Designing a minibinder against ribosomal protein uS8c

The target is small ribosomal subunit protein uS8c from Bigelowiella natans.

Target sequence: MTDNLGKMLNKIKNAILVKHEAVLIPYTLNNFLILRILEQEGFLDSINIVCKKKKREYKYIKVYLKYNEQTSKSFIRNICRLSKPSLRVYTNSKKIPRILNGLGIIIVSTSKGVMTSKDAYSNNIGGELLFSIW

Starting minibinder sequence: SERARRQRRRAEALLREAIRAIDRDDYEGLARAIDRLLDVIARHLEEHGDDDLQDIIDELWNRLKAATPRLIRAQRRYEARRAAQ

This is the structural model for those sequences.
Amino acid sequence: MTDNLGKMLNKIKNAILVKHEAVLIPYTLNNFLILRILEQEGFLDSINIVCKKKKREYKYIKVYLKYNEQTSKSFIRNICRLSKPSLRVYTNSKKIPRILNGLGIIIVSTSKGVMTSKDAYSNNIGGELLFSIW
Amino acid sequence: SERARRQRRRAEALLREAIRAIDRDDYEGLARAIDRLLDVIARHLEEHGDDDLQDIIDELWNRLKAATPRLIRAQRRYEARRAAQ
Repeated sequence: MTDNLGKMLNKIKNAILVKHEAVLIPYTLNNFLILRILEQEGFLDSINIVCKKKKREYKYIKVYLKYNEQTSKSFIRNICRLSKPSLRVYTNSKKIPRILNGLGIIIVSTSKGVMTSKDAYSNNIGGELLFSIW
Repeated sequence: SERARRQRRRAEALLREAIRAIDRDDYEGLARAIDRLLDVIARHLEEHGDDDLQDIIDELWNRLKAATPRLIRAQRRYEARRAAQ
């Protein structure tokens, strides 16, 4: 598996499409850290690490999805993968605000760690644009 | 049972190893300790069908949540070293 991030994002998008309460993501530390940021930003209800046997897999991150009670619409409107193994996408700190104007956040992998585009801008640091979420 | 007690002692040792790895900014060591810890917990659940080790999972979870900024920095340093080789 060369694109764990892409697989994770697709699993989340599919779970939202069918309105599931939760989705199981195969555990990796990288997936956990990215999901933790999304939880902190308010896109997810909560996440937990769970252990259960499923198709030779034992380690999962259970991601509880967030929906508006009145409209039933997800707090995640869309997820757009930006940087891919086949074509990496980078930016410097000065271009980040123009990409985000009027839209949610971009998750950026920087030399100081994975962070939101807002944090990358505040730290005057660029990096690899992993995905956008709104 | 005696087997269950051994599994718990092993899980506790691996949790301590993970905490030490967090304290040392040792991303690779942390990843290994977590993988081993979760393997022990999964075997325990499969063999005994209970959640006697849930408190260890909860502590791991709390430590990972608290250390997220440090872990992100450690991850980047690790990836940078690998890319330079």

Every structure and outcome here reflects how a prediction model sees the interface, and none is a laboratory measurement.

1. Leu38Phe, in the binder's second helix, comes out behind the starting design in the prediction. The change keeps the position hydrophobic but replaces a branched side chain with a larger, rigid ring. Neither design is placed on the target with confidence, so contacts cannot explain the difference. The starting design remains the template, meaning the best design so far, on which the next is built and against which it is judged.

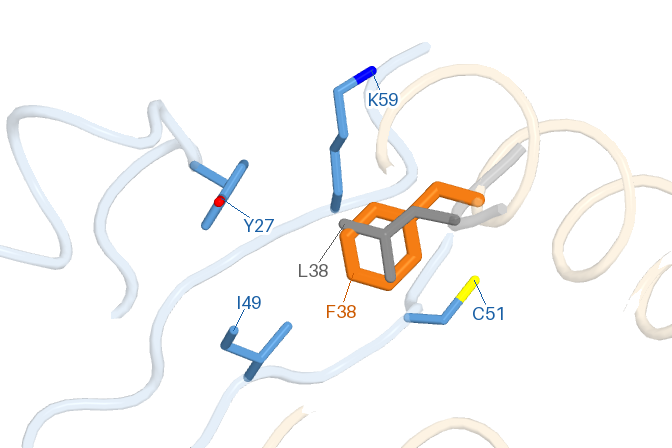
Leu38Phe is shown with the old side chain in gray, the new one in orange, and target Tyr27, Ile49, Cys51 and Lys59 in blue. In every panel, a dashed line is a polar contact in that particular model; the discussion ignores those that don't recur across predictions.

2. Asp39Pro, at the next position in that helix, falls behind the template and is dropped. Again there are no dependable contacts to compare. Proline lacks the backbone NH needed for a helical hydrogen bond, so it may distort the helix, though losing the aspartate could matter too.

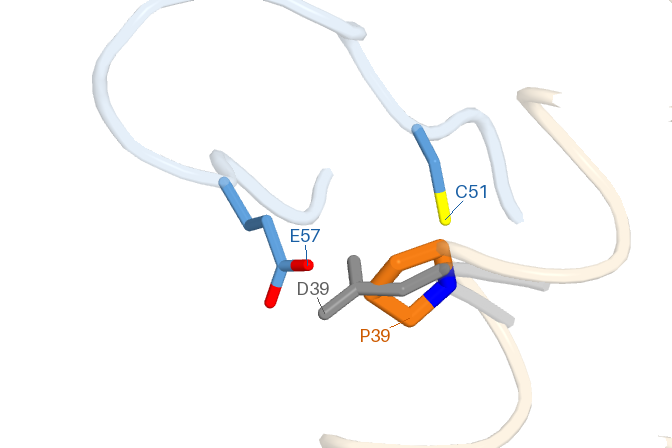
Asp39Pro is shown near target Cys51 and Glu57, with the old binder laid onto the new pose.

3. With Lys65Asp + Thr68Glu, both in the third helix, the design comes out behind, and the template stays. The pair removes a positive charge and puts two negative ones about a helical turn apart, where they may repel each other. The binder's placement is uncertain before and after, and neither change can be blamed individually.

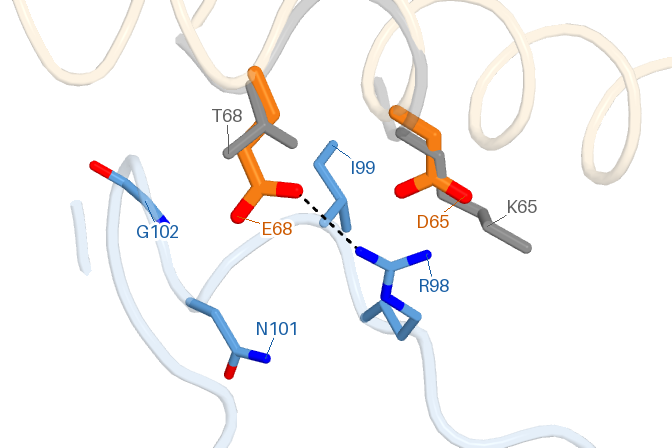
Lys65Asp + Thr68Glu is shown near target Arg98, Ile99, Asn101 and Gly102, with the old binder laid onto the new pose.

4. Ile72Met, farther along the third helix, comes out about level with the template. Methionine is similar to isoleucine in size and is also hydrophobic, but it is unbranched and more flexible. The model finds no convincing position for the binder with either residue, and isoleucine is kept.

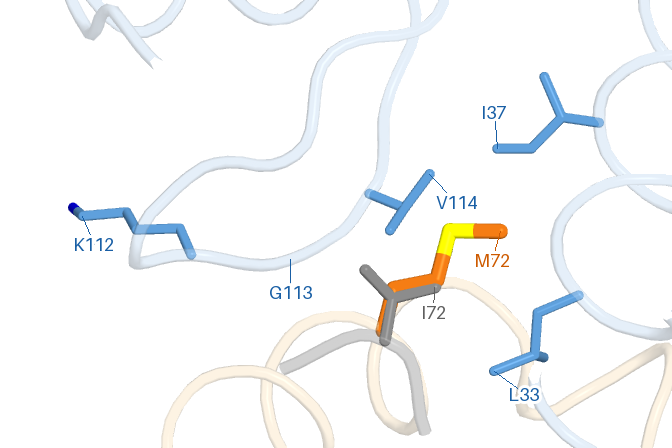
Ile72Met is shown among target Leu33, Ile37, Lys112, Gly113 and Val114.

5. The prediction puts Asp39Gln, in the second helix, behind the template. There is still no reliable interface to inspect. Glutamine suits a helix well, so helix breaking cannot account for both results at this position. Both replacements remove a negative charge, which suggests that the aspartate itself is useful, and it stays.

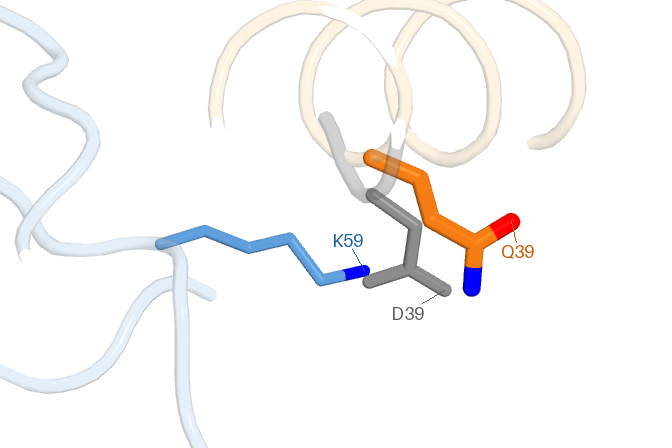
Asp39Gln is shown beside target Lys59.

6. Ile34Met, earlier in the second helix, finishes behind and is set aside. The same exchange makes little difference at binder position 72, so position 34 may depend more on a branched shape. That is only an inference, since neither design docks convincingly.

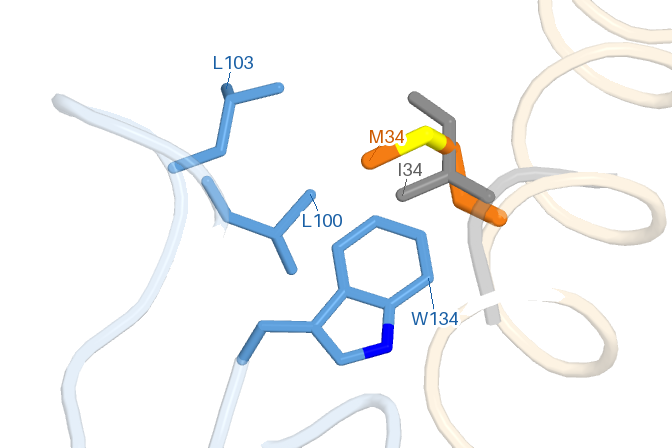
Ile34Met is shown near target Leu100, Leu103 and Trp134, with the old binder laid onto the new pose.

7. Ile57Leu + Arg76Ala, well apart on the third helix, comes out far ahead in the prediction and becomes the template. The binder now has a well-defined position on the target, with Leu57 grazing target Ile49 and Ala76 resting against target Lys112. A long, positive arginine might crowd that loop and repel its lysine, whereas a small, neutral alanine can sit close. Leucine also favors a helix more than isoleucine does. Either effect could contribute, so the credit belongs to the pair.

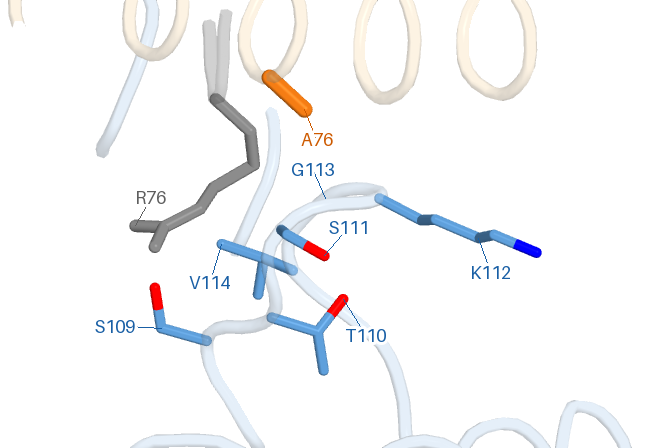
Arg76Ala is shown beside the target stretch from Ser109 to Val114, including Lys112.

8. Asp35Trp + Asp39Leu, on adjacent turns of the second helix, lands far behind the new template. In the template, both aspartates form salt bridges with target Lys59, and Asp39 also lies against target Tyr58 and hydrogen bonds to it. With the hydrophobic replacements, the model can no longer place the binder reliably. Neither new side chain can balance the lysine's charge, which probably explains the loss and agrees with the earlier changes at position 39. Both aspartates are retained.

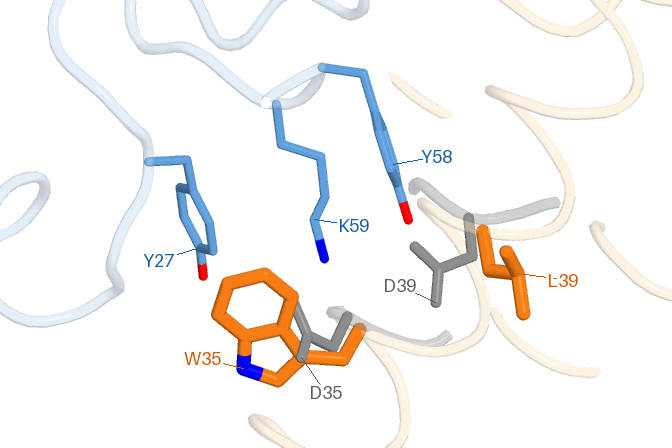
Asp35Trp + Asp39Leu is shown with target Tyr27, Tyr58 and Lys59, the variant laid onto the earlier design's pose.

9. Glu79Arg, toward the end of the third helix, moves the design ahead. The glutamate has no consistent partner on the target, while the arginine forms a hydrogen bond to target Asn30. Arginine reaches farther and donates hydrogen bonds where glutamate accepts them, which plausibly lets it extend this edge of the interface. The change joins the template.

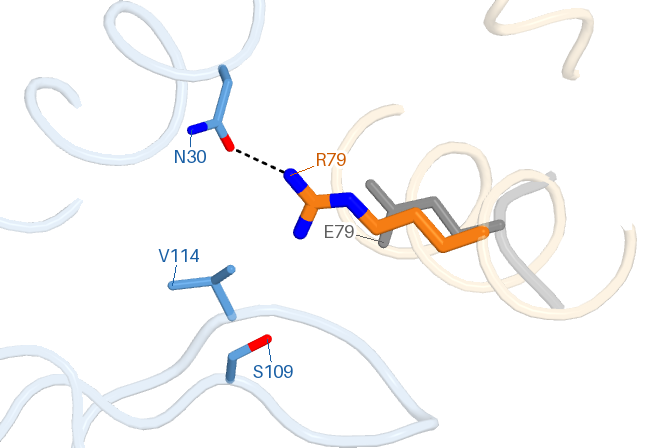
Glu79Arg is shown with target Asn30, Ser109 and Val114.

10. Ile41Tyr + Gln75Asp, in the second and third helices respectively, comes out far behind and is not kept. Binder Tyr41 touches target Cys51, as the isoleucine does. Binder Asp75 still meets target Leu33 but lacks the glutamine's hydrogen bond to target Asn30, perhaps because its side chain is shorter and has no donor. Binder Leu38 gains contact with target Ile49, but binder Leu45, Ala76 and Arg79 part from target Lys52, Lys112 and Asn30, respectively. Disruption around Asn30 is a plausible cause, although the bulky tyrosine may share the blame.

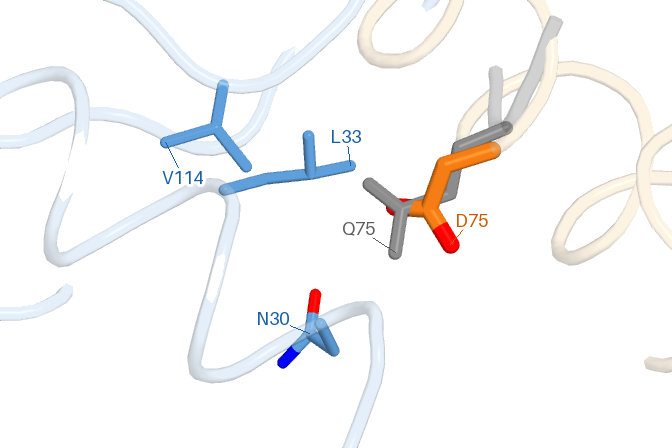
Gln75Asp is shown with target Asn30, Leu33 and Val114.

11. Trp61Phe, in the third helix, comes out ahead in the prediction. Both rings lie against target Phe32, Ile47, Asn48 and Ile49, but only tryptophan hydrogen bonds to Asn48, so the contacts alone do not explain the gain. The smaller ring may fit this largely hydrophobic patch more comfortably, enough to outweigh the lost hydrogen bond. Phe61 is carried forward in the template.

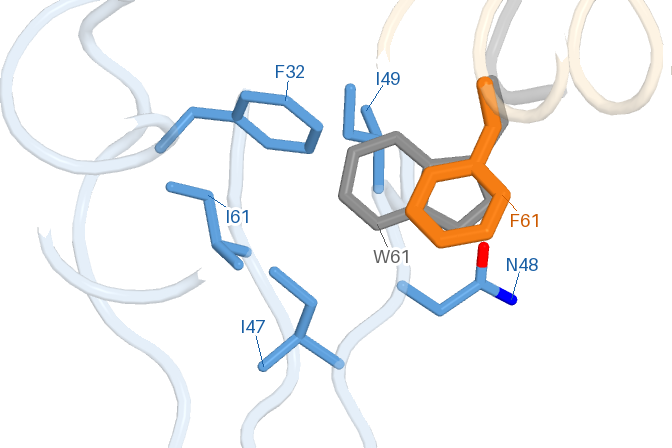
Trp61Phe is shown among target Phe32, Ile47, Asn48, Ile49 and Ile61.

12. Glu46Arg, near the end of the second helix, leaves the design roughly even with the template. The glutamate only brushes target Lys53 and Lys54, whereas the arginine hydrogen bonds to the backbone of target Lys54 and leans on target Lys55. Binder Leu38 and Ala42 pick up contact with target Cys51, while binder Ala42 and Arg43 lose their closeness to target Lys54. The gains and losses appear to cancel, and Glu46 stays.

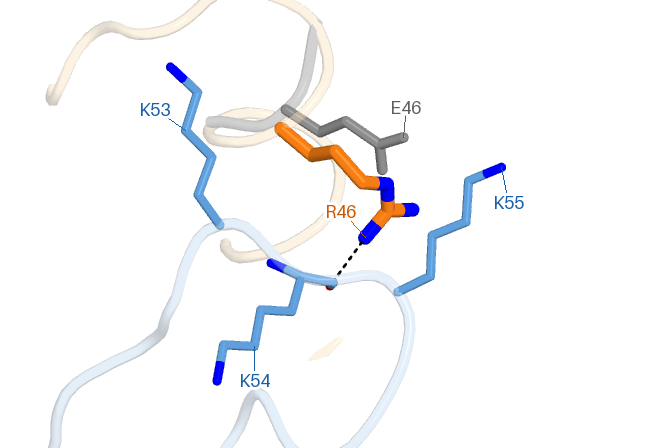
Glu46Arg is shown beside target Lys53, Lys54 and Lys55.

13. Lys65Gln, in the third helix, is about level in the prediction. Both residues lie against target Arg36 and share a backbone-mediated hydrogen bond with it. Glutamine removes a positive charge close to that arginine, yet brings no clear benefit, which suggests that the repulsion costs little. The template is unchanged.

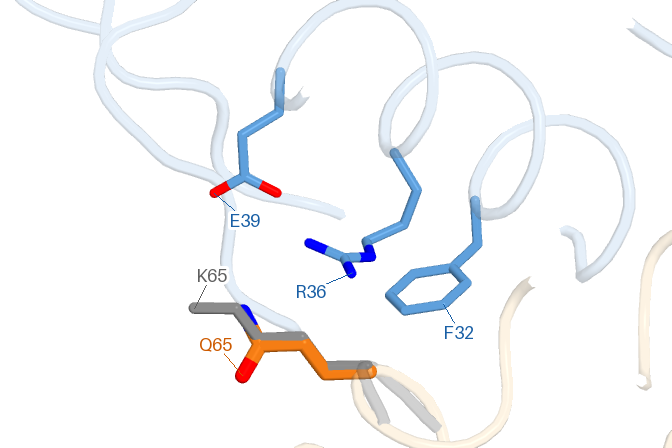
Lys65Gln is shown with target Phe32, Arg36 and Glu39.

14. Leu71Ala, also in the third helix, drops the design far behind. Leucine sits against target Leu33, while the short alanine makes no lasting contact. Distant contacts change too, as binder Ala42 and Arg43 leave target Lys54 and binder Leu45 leaves target Lys52. The leucine seems to help seat the whole binder, either through its hydrophobic contact or by supporting the binder's fold, and it is retained.

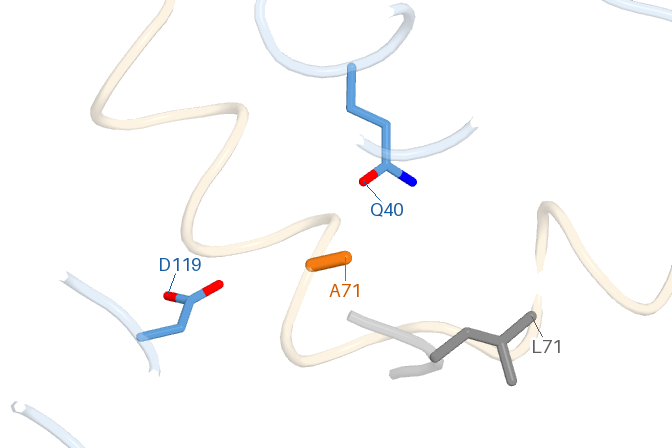
Leu71Ala is shown near target Gln40 and Asp119, with the old binder laid onto the new pose.

15. Ala42Met + Glu46Phe, a turn apart in the second helix, comes out far behind, and neither change is adopted. Binder Ala42 nestles against target Lys54 and Tyr58, close enough for a hydrogen bond between its backbone and that of Lys54. Methionine touches target Cys51 and Tyr58 but loses that bond. Binder Phe46 rests on target Lys53, which the glutamate only skims, while binder Ile41, Arg43 and Leu45 separate from target Cys51, Lys54 and Lys52, respectively. The added bulk may push this lysine-rich loop away, though the effects of the two changes cannot be separated.

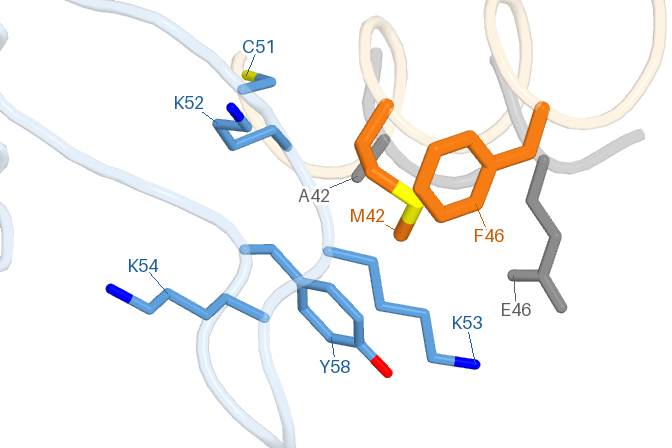
Ala42Met + Glu46Phe is shown with target Cys51, Lys52, Lys53, Lys54 and Tyr58.

16. Lys65Arg, in the third helix, ends in a near tie with the template. Arginine keeps the packing and the backbone-mediated hydrogen bond with target Arg36, still holds a positive charge near it, and adds a salt bridge to target Glu39. That bridge brings no clear gain, possibly because water competes for the charged groups. Lysine, glutamine and arginine fare alike, so the contacts they share probably matter more than charge. Lys65 stays.

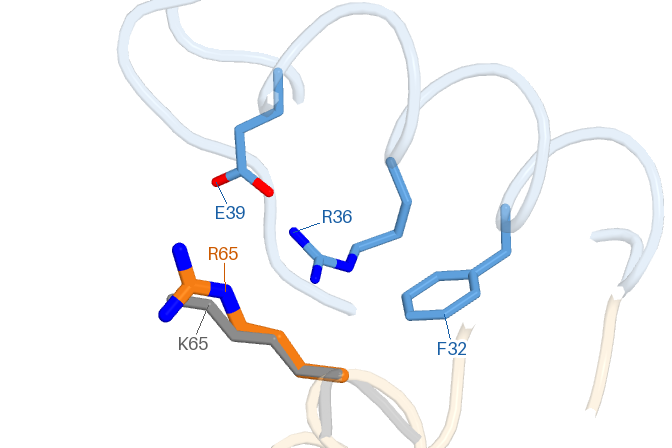
Lys65Arg is shown with target Phe32, Arg36 and Glu39.

The best design overall is design 11, which carries Ile57Leu + Trp61Phe + Arg76Ala + Glu79Arg. It comes out far ahead of the starting design in the prediction, and its interface is modelled with confidence.

Final minibinder sequence: SERARRQRRRAEALLREAIRAIDRDDYEGLARAIDRLLDVIARHLEEHGDDDLQDILDELFNRLKAATPRLIRAQARYRARRAAQ

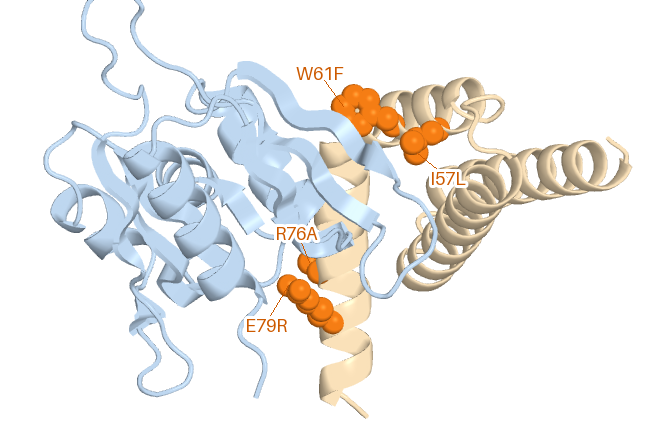
The whole final complex is shown with the target in pale blue, the binder in pale orange, and the side chains that differ from the start as orange spheres.

Against this target, the predictions favor a hydrophobic face shared between the binder's second and third helices. On the third helix, Leu57, Phe61 and Leu64 cover the patch around target Phe32 and Ile49, with phenylalanine preferred over tryptophan at position 61. Binder Leu71 and Ile72 meet target Leu33, and position 71 appears to need a substantial hydrophobic side chain, while position 72 tolerates methionine in the starting design. On the second helix, binder Tyr27, Leu30 and Ile34 gather at target Leu29, binder Leu38 reaches target Tyr27 and Ile49, and binder Ile41 meets target Cys51.

Around that face, the predictions favor polar side chains matched to their partners. These are aspartates at binder positions 35 and 39 for target Lys59 and Tyr58, and long hydrogen bond donors at positions 75 and 79 for target Asn30. Small residues seem to suit binder positions 42 and 76, which approach the target loops at Lys54 and Lys112, although that evidence comes from paired changes. Binder Lys65 and Thr68 engage target Arg36, and position 65 accepts glutamine or arginine about equally well.

The predictions argue against removing the acidic pair, trimming binder Leu71 to alanine, adding bulk at positions 42 and 46 together, or combining tyrosine at 41 with aspartate at 75. In the starting design they also disfavor methionine at 34, phenylalanine at 38, and acids at both 65 and 68. An added hydrogen bond or salt bridge does not reliably move a design ahead, so each is best judged together with what happens to the contacts around it.